Student: The target is an anti-sigma factor antagonist from Actinoplanes: MEVVQDRVGDEGYAADSTRITVHAMGGASVVRIIGDLDLAVADRLRTTLEPAIARCPWVIVDLGRAGAVDSVGLGVLVAARQAARRKDGDVLLAATPPFVTSVLRAARLDAVFTTFDTVPRAITFALARG

The starting antibody Fv, numbered sequentially along each chain, is: VH: EVQLVQSGAEVKKPGASVKVSCKASGYTSTDVDVYWVRQAPGQGLEWIGEIDVEYRSTNFNEKFKSRATLTVDTSTSTAYLELSSLRSEDTAVYYCARQLLETYWGQGTLVTVSS VL: DIQMTQSPSSLSASVGDRVTITCKASQNVYSMLAWFQQKPGKAPKGLIYSATNLQSGVPSRFSGSGSGTDFTLTISSLQPEDFATYYCQQDYSSRGTFGQGTKVEIK

A model of the two together, with the target as the first chain:
Amino acid sequence: MEVVQDRVGDEGYAADSTRITVHAMGGASVVRIIGDLDLAVADRLRTTLEPAIARCPWVIVDLGRAGAVDSVGLGVLVAARQAARRKDGDVLLAATPPFVTSVLRAARLDAVFTTFDTVPRAITFALARG
Amino acid sequence: EVQLVQSGAEVKKPGASVKVSCKASGYTSTDVDVYWVRQAPGQGLEWIGEIDVEYRSTNFNEKFKSRATLTVDTSTSTAYLELSSLRSEDTAVYYCARQLLETYWGQGTLVTVSS
Amino acid sequence: DIQMTQSPSSLSASVGDRVTITCKASQNVYSMLAWFQQKPGKAPKGLIYSATNLQSGVPSRFSGSGSGTDFTLTISSLQPEDFATYYCQQDYSSRGTFGQGTKVEIK
């Protein structure tokens, strides 16, 4: 009767160790990613970001504990940014590890996202609206 | 509302180390950066380094990187700067600051390095 | 590192004067610029955050403007207690840097 049977049916999805948390801060949301940002988490990340943007179009993606990042994960972030900017907000990247910065540069996305060394800086930027 | 209280003045000999504490009171969160600044007599403000309280990651002015250590103890809301291999040029007032939107400063800690 | 250059390095003014201090960043810092006041023997005190926002408890005669690389602090009517040194700081980078300071003296 327990959820174990449903979990077995979702093995590929449940084997994904990535955690995504959301913390709302009045005028912005902090979406923290702990683990890989790839195909396995893409749908979950999208369905997290979309409501956050609908609530308030200023979203900070905290990458401080991010693992591997691939083109699918980046595509979700790009789409979210486009949605936020249509509502006069933005998706900001914070605490980006050096290897993620390199991935962004290789994908020519380093000029697309506004990035911050720390989450407090991204929060300050978002709450001051630029 | 947010207050930063630093440890008292220190007198040190060249070659020694000093550890300055900075205790926060009031409502605080781990979504803050704590940075350290010093001011030698008659001089401007010199940034030393910063620690991200959530991640404990640090960034230093290259001048201090080999001699400075930054730590935090979240259970006591206290940040620490340790500066080793002190020289007379390290004589200064050392400040901590907390930044999220507004910036709040500690009262300063005079460190005097003399033979 | 992002260099911050303040102008002037010092000025003399009378009570009631409008005082303007500028700060230039060597590269884009968006609106991530703070202004501080420091009186002799005292810790710095926050005045302006994010270029234009007045910090709590700061008199309304202080205002900030600018974005990108060029920023201005204005004191609309100088008071005796405003004799101090003023610093700008960019806080876009975690390697936050300060301007060299502007000393405001009362004539």

Tutor: Every structure and binding outcome here comes from computation rather than experiment.

Student: Round one makes light M32->D and light D91->W. M32 packs against target R121, T124 and F125, while D91 has a backbone hydrogen bond to R121. Is binding tighter or looser?

Tutor: Far looser, by prediction. No reliable pose emerges, and either substitution could be responsible.

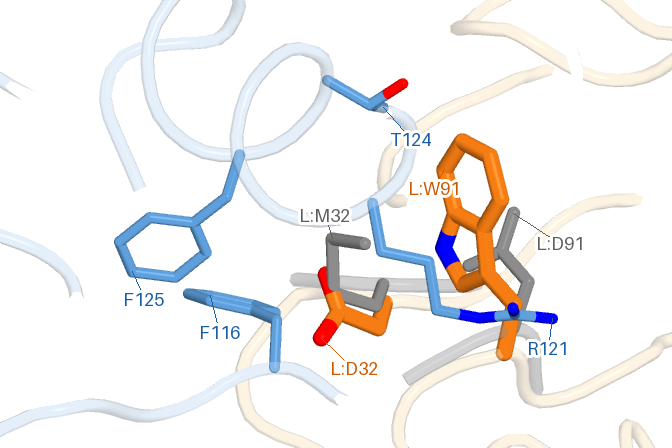
Light M32->D and D91->W overlaid on the earlier pose near target R121, T124 and F125, with old side chains gray, new ones orange and target residues blue. Throughout, dashed lines are the polar contacts of just the one model drawn; the text counts only contacts that most of the models share.

Student: Is light M32->N alone, at that same patch, stronger or weaker than the starting design?

Tutor: Much weaker in the model, again without a dependable pose. Methionine's long, flexible, nonpolar side chain probably fills a space that a short polar one cannot.

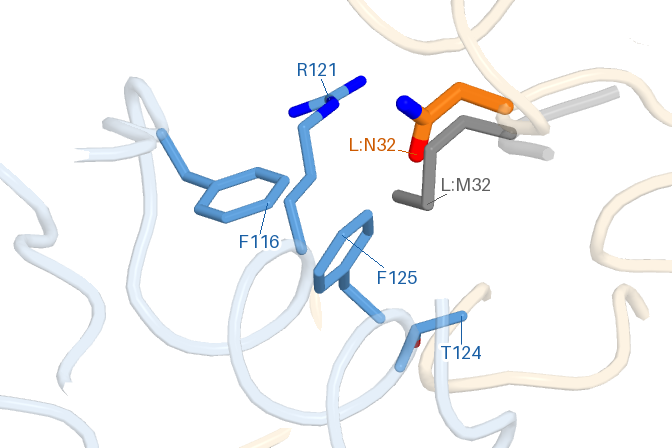
Light M32->N overlaid on the earlier pose near target R121, T124 and F125.

Student: Next, light M32->V comes with heavy L100->W, whose leucine rests on target P120 and I123. Does that cost anything?

Tutor: Yes, a great deal of predicted binding, and the pose is uncertain. Valine may be too short or tryptophan too bulky.

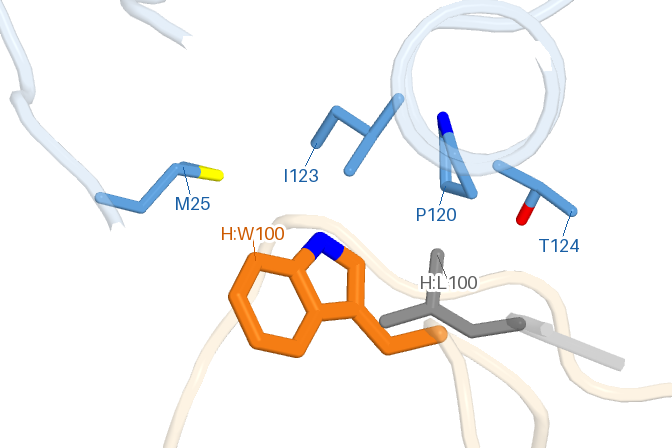
Heavy L100->W near target P120, I123 and T124.

Student: Take heavy D33->G and Y55->L. D33 hydrogen-bonds to target T118, touches P120 and forms a salt bridge with R121. Y55 hydrogen-bonds to target D62 and lies against G64 and R65. Tighter or looser?

Tutor: Looser, the model says. G33 has no steady contact, L55 meets target V119, and the pose shifts. Heavy D31 and E54 lose their salt bridges to target R32 and R65, which may outweigh new packing near L127 and A128.

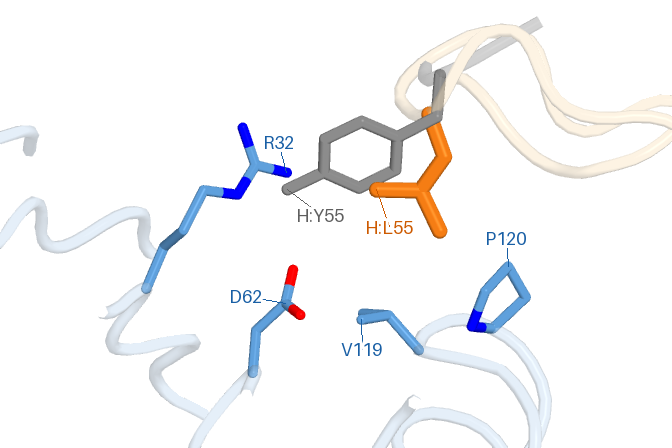
Heavy Y55->L near target D62 and V119, with the old binder overlaid on the new pose.

Student: Light S93 makes a backbone hydrogen bond to target R121. Is S93->W stronger or weaker?

Tutor: Neither, it is predicted to be about on par. The bond survives, as a backbone bond can, and W93 packs on target D117 while light S94 stops doing so. The starting design stays.

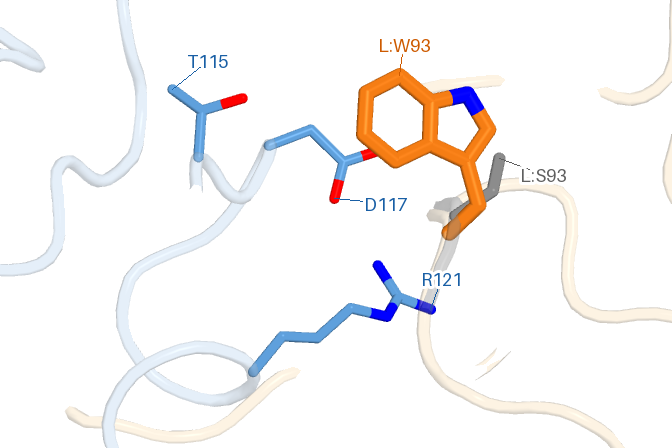
Light S93->W near target D117 and R121.

Student: Now heavy D31->F and light D91->I. D31 pairs with target R32 and touches I123; D91 has its backbone bond to R121. Is there a cost?

Tutor: No, predicted binding improves, making this the best design so far. F31 packs against target H23, M25, V119 and I123, and I91 keeps the backbone bond. Heavy E54 now pairs with R32, and heavy Q99 hydrogen-bonds to T124. An aromatic ring plausibly suits that largely nonpolar patch, though the two substitutions share the credit.

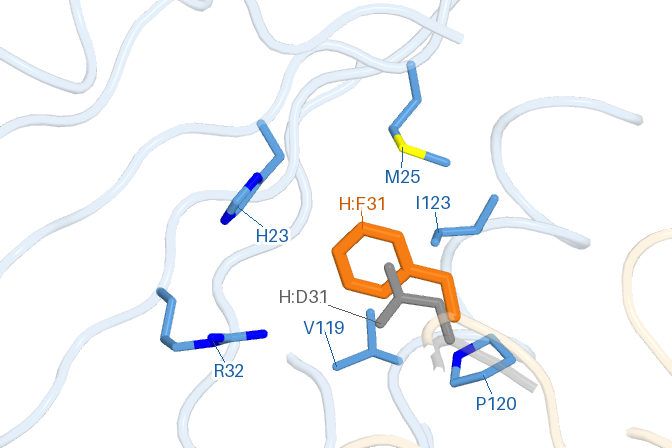
Heavy D31->F near target H23, M25, V119 and I123.

Student: On that design come heavy L100->F, against target P120 and I123, and light S94->Y, whose serine bonds to target D117 through both backbone and side chain. Tighter or looser?

Tutor: Neither, computed binding is similar. F100 keeps the same neighbors and Y94 only packs on D117. Heavy D33's salt bridge and two hydrogen bonds to target T124 also vanish; the contacts don't explain why binding holds. Neither substitution is kept.

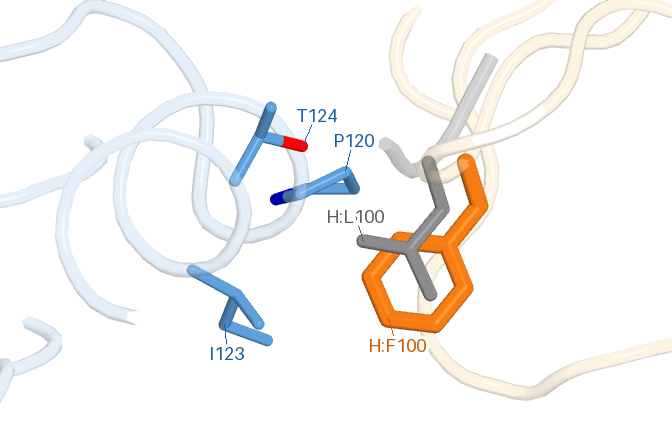
Heavy L100->F near target P120 and I123.

Student: Heavy Q99 hydrogen-bonds to target T124. Is Q99->E stronger or weaker?

Tutor: Weaker, by prediction, although the bond remains. The contacts show no cause, but partly burying a charge could be costly.

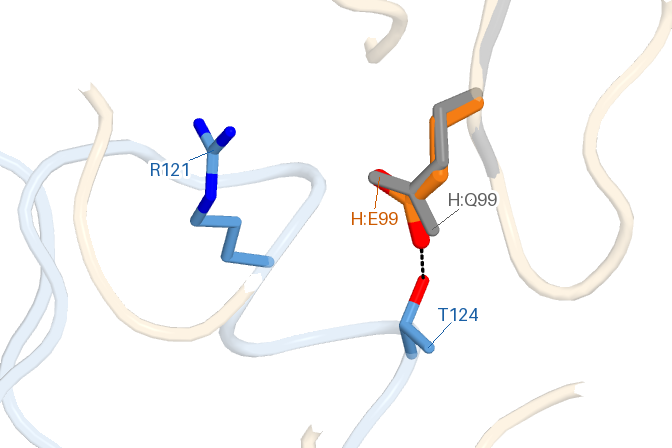
Heavy Q99->E near target R121 and T124.

Student: Do heavy Q99->D and light S94->P, replacing those partners of target T124 and D117, cost anything?

Tutor: Yes, modelled binding drops. D99 loses steady contact, and P94 touches D117 without hydrogen bonds, having neither a hydroxyl nor a backbone NH. Either could matter, though the drop fits an acid being unwelcome at heavy 99.

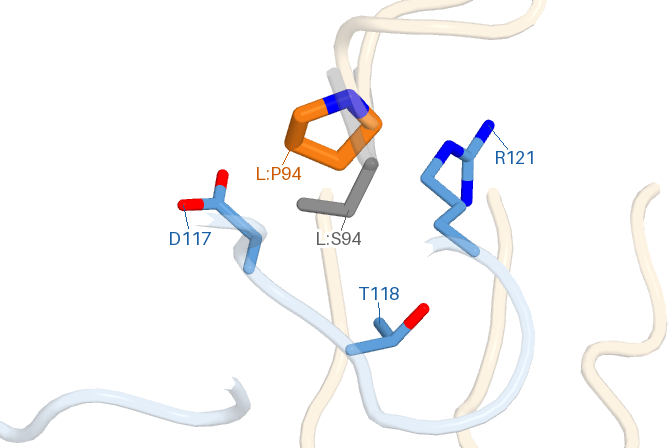
Light S94->P near target D117 and T118.

Student: Does light S94->T alone, beside target D117, bind more tightly or loosely?

Tutor: About equally, in the prediction. Threonine also carries a hydroxyl and keeps both bonds to D117. Serine stays.

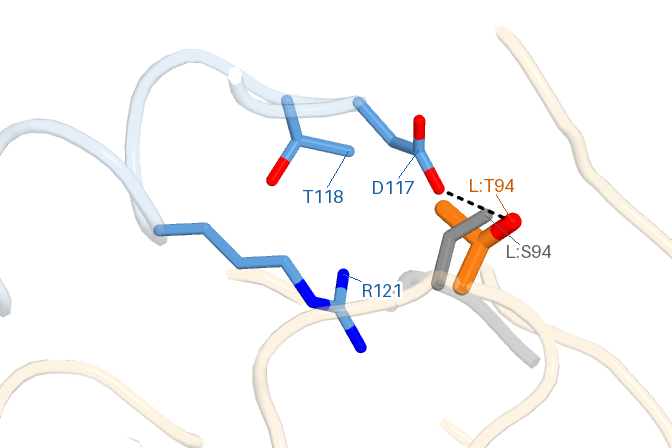
Light S94->T near target D117 and T118.

Student: Light S94->M, at the same spot, comes with light Y92->F, whose tyrosine packs on target F116. Stronger or weaker?

Tutor: Predicted to be weaker. F92 still meets F116, while M94 keeps the backbone bond, loses the side-chain bond and reaches target T118. Both remove a hydroxyl, but the round with Y94 tolerated losing the D117 bonds, so the cause is unclear.

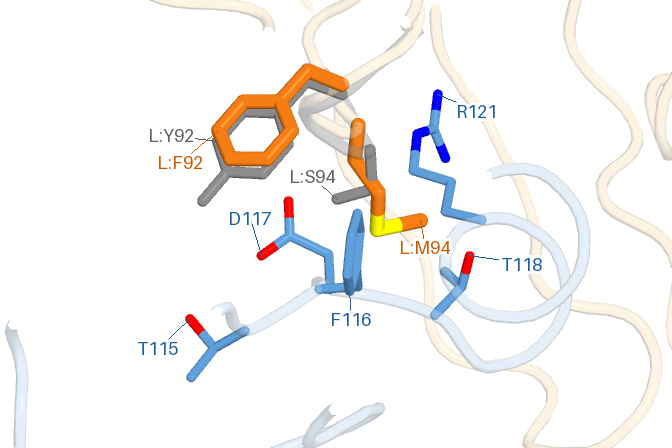
Light S94->M and Y92->F near target F116, D117 and T118.

Student: Heavy D52 packs on target T118. Does D52->G cost anything?

Tutor: No, it gains predicted binding and becomes the best design so far. G52 has no steady contact, light Y30 reaches target G130, and heavy Q99 loses its bond to T124. Perhaps aspartate fits poorly here, but the contacts offer little explanation.

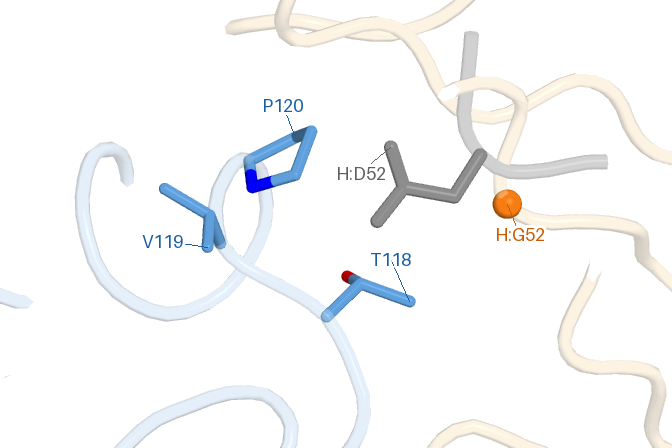
Heavy D52->G near target T118, V119 and P120.

Student: Heavy D33 touches target T118, P120 and R121 in the starting design. With G52 in place, is D33->T tighter or looser?

Tutor: Neither, the model finds little difference. T33 only grazes P120, so the aspartate's hydrogen bond and salt bridge seem dispensable, possibly because heavy E50 also pairs with R121. D33 stays.

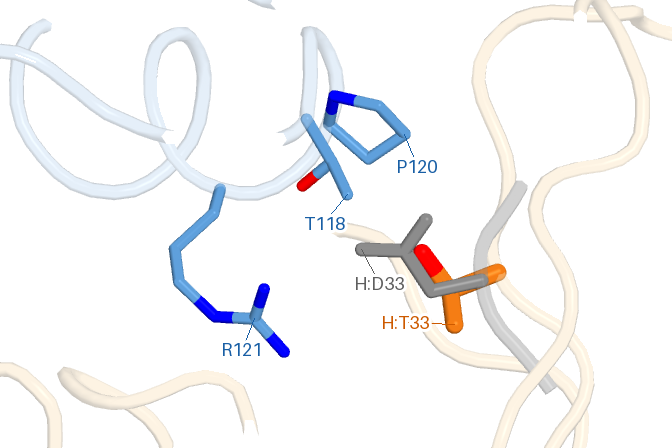
Heavy D33->T near target T118, P120 and R121.

Student: Next are heavy G52->P, where glycine has no steady partner, and heavy L100->I, at target P120 and I123. Stronger or weaker?

Tutor: Far weaker, as computed. P52 just brushes target T118, and I100 trades its packing for a backbone bond to T124. Heavy Y55 also leaves target G64 and R65. Rigid proline may distort its loop, or isoleucine's branching may spoil the fit.

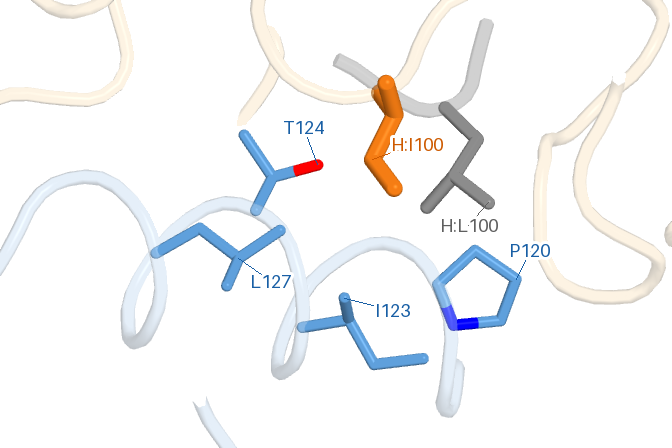
Heavy L100->I near target P120, I123 and T124.

Student: Heavy G52->E, at that contact-free position, comes with heavy S57->R, whose serine skims target D117 and T118. Any cost?

Tutor: No, predicted binding rises, and this is now the best design so far. E52 packs on target T118 and P120 and hydrogen-bonds to the V119 backbone, perhaps thanks to its longer reach than aspartate. R57 forms a salt bridge with target D62 and touches A95, while heavy Y55 moves from D62 to R32 and V119. E52 lies near like-charged D62, and R57 near R32, so the pair may offset each other's repulsion. Neither can be credited alone.

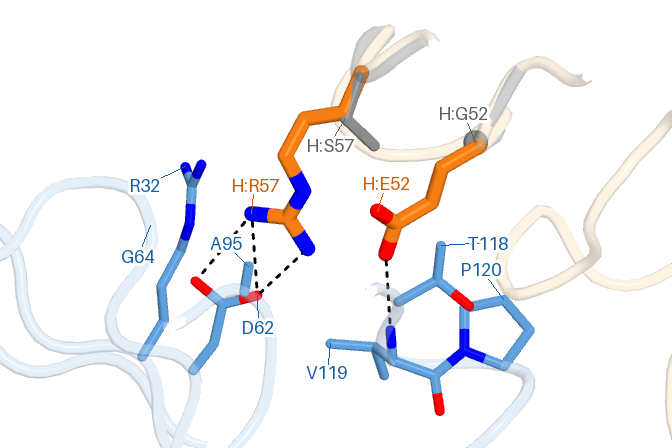
Heavy S57->R and G52->E near target D62, T118 and V119, with the old binder overlaid on the new pose.

Student: Now heavy Y55->L, at target R32 and V119, joins light Y92->H, whose tyrosine packs on target F116 and bonds to the T115 backbone. Tighter or looser?

Tutor: Looser, in the model. L55 touches target R65 instead, and H92 keeps F116 but loses the bond. Smaller side chains may reach less well, though the blame cannot be divided.

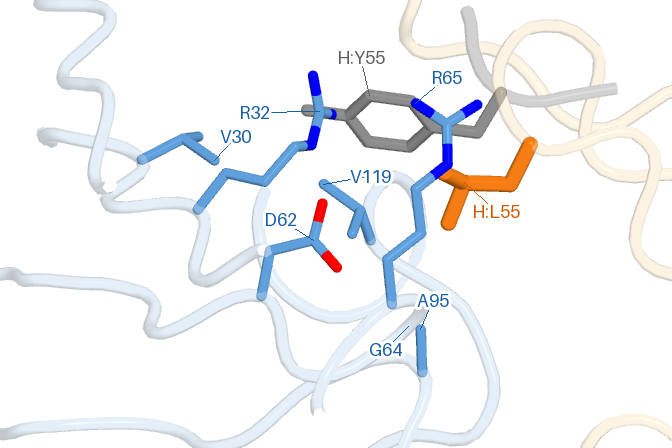
Heavy Y55->L near target R32, R65 and V119.

Student: Is heavy Y55->E, again replacing the ring at target R32 and V119, stronger or weaker?

Tutor: Predicted to be about on par. E55 forms salt bridges with target R32 and R65 but sits near negative D62, so gains and penalties may cancel. Tyrosine stays.

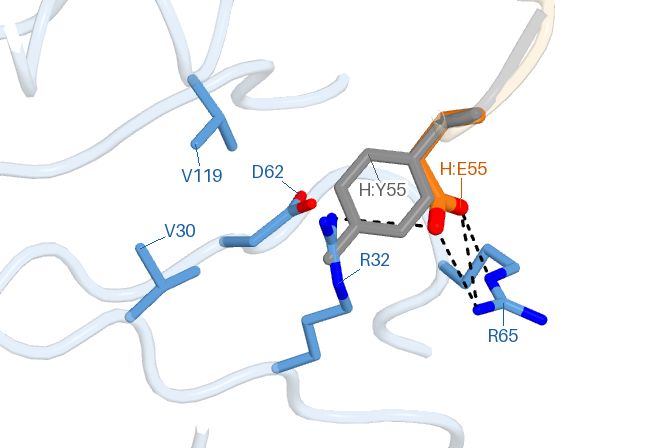
Heavy Y55->E near target R32, D62 and R65.

Student: Which design is best overall?

Tutor: The one carrying heavy D31->F, D52->E and S57->R with light D91->I. It has a confidently modelled interface and is predicted to bind far better than the start: VH: EVQLVQSGAEVKKPGASVKVSCKASGYTSTFVDVYWVRQAPGQGLEWIGEIEVEYRRTNFNEKFKSRATLTVDTSTSTAYLELSSLRSEDTAVYYCARQLLETYWGQGTLVTVSS VL: DIQMTQSPSSLSASVGDRVTITCKASQNVYSMLAWFQQKPGKAPKGLIYSATNLQSGVPSRFSGSGSGTDFTLTISSLQPEDFATYYCQQIYSSRGTFGQGTKVEIK

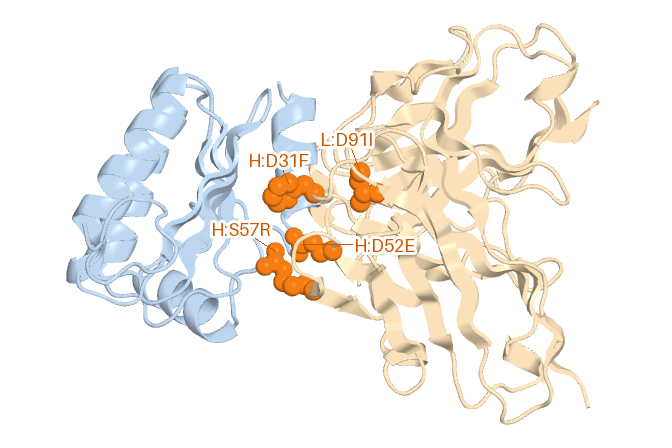
The final complex, with the target pale blue, the binder pale orange and side chains that differ from the start as orange spheres.

Student: So what does this target want from a binder?

Tutor: The predictions favor nonpolar packing on its helix around P120 to F125 and the neighboring strands. That means methionine at light 32, leucine or perhaps phenylalanine at heavy 100, and phenylalanine at heavy 31 against target H23, M25, V30, V119 and I123.

They also favor keeping light 91 to 94 along target T115 to R121, with tyrosine at 92 and serine or threonine at 94. Heavy E50 pairs with target R121, and heavy E52 with R57 suits the area around target T118 and D62. Heavy 33 accepts threonine, heavy 55 glutamate and light 93 tryptophan.

They argue against replacing light M32 with a shorter side chain or putting an acid at heavy 99. Proline or isoleucine at heavy 52 and 100 respectively, and leucine at heavy 55, are also suspect, though each appears only alongside another substitution.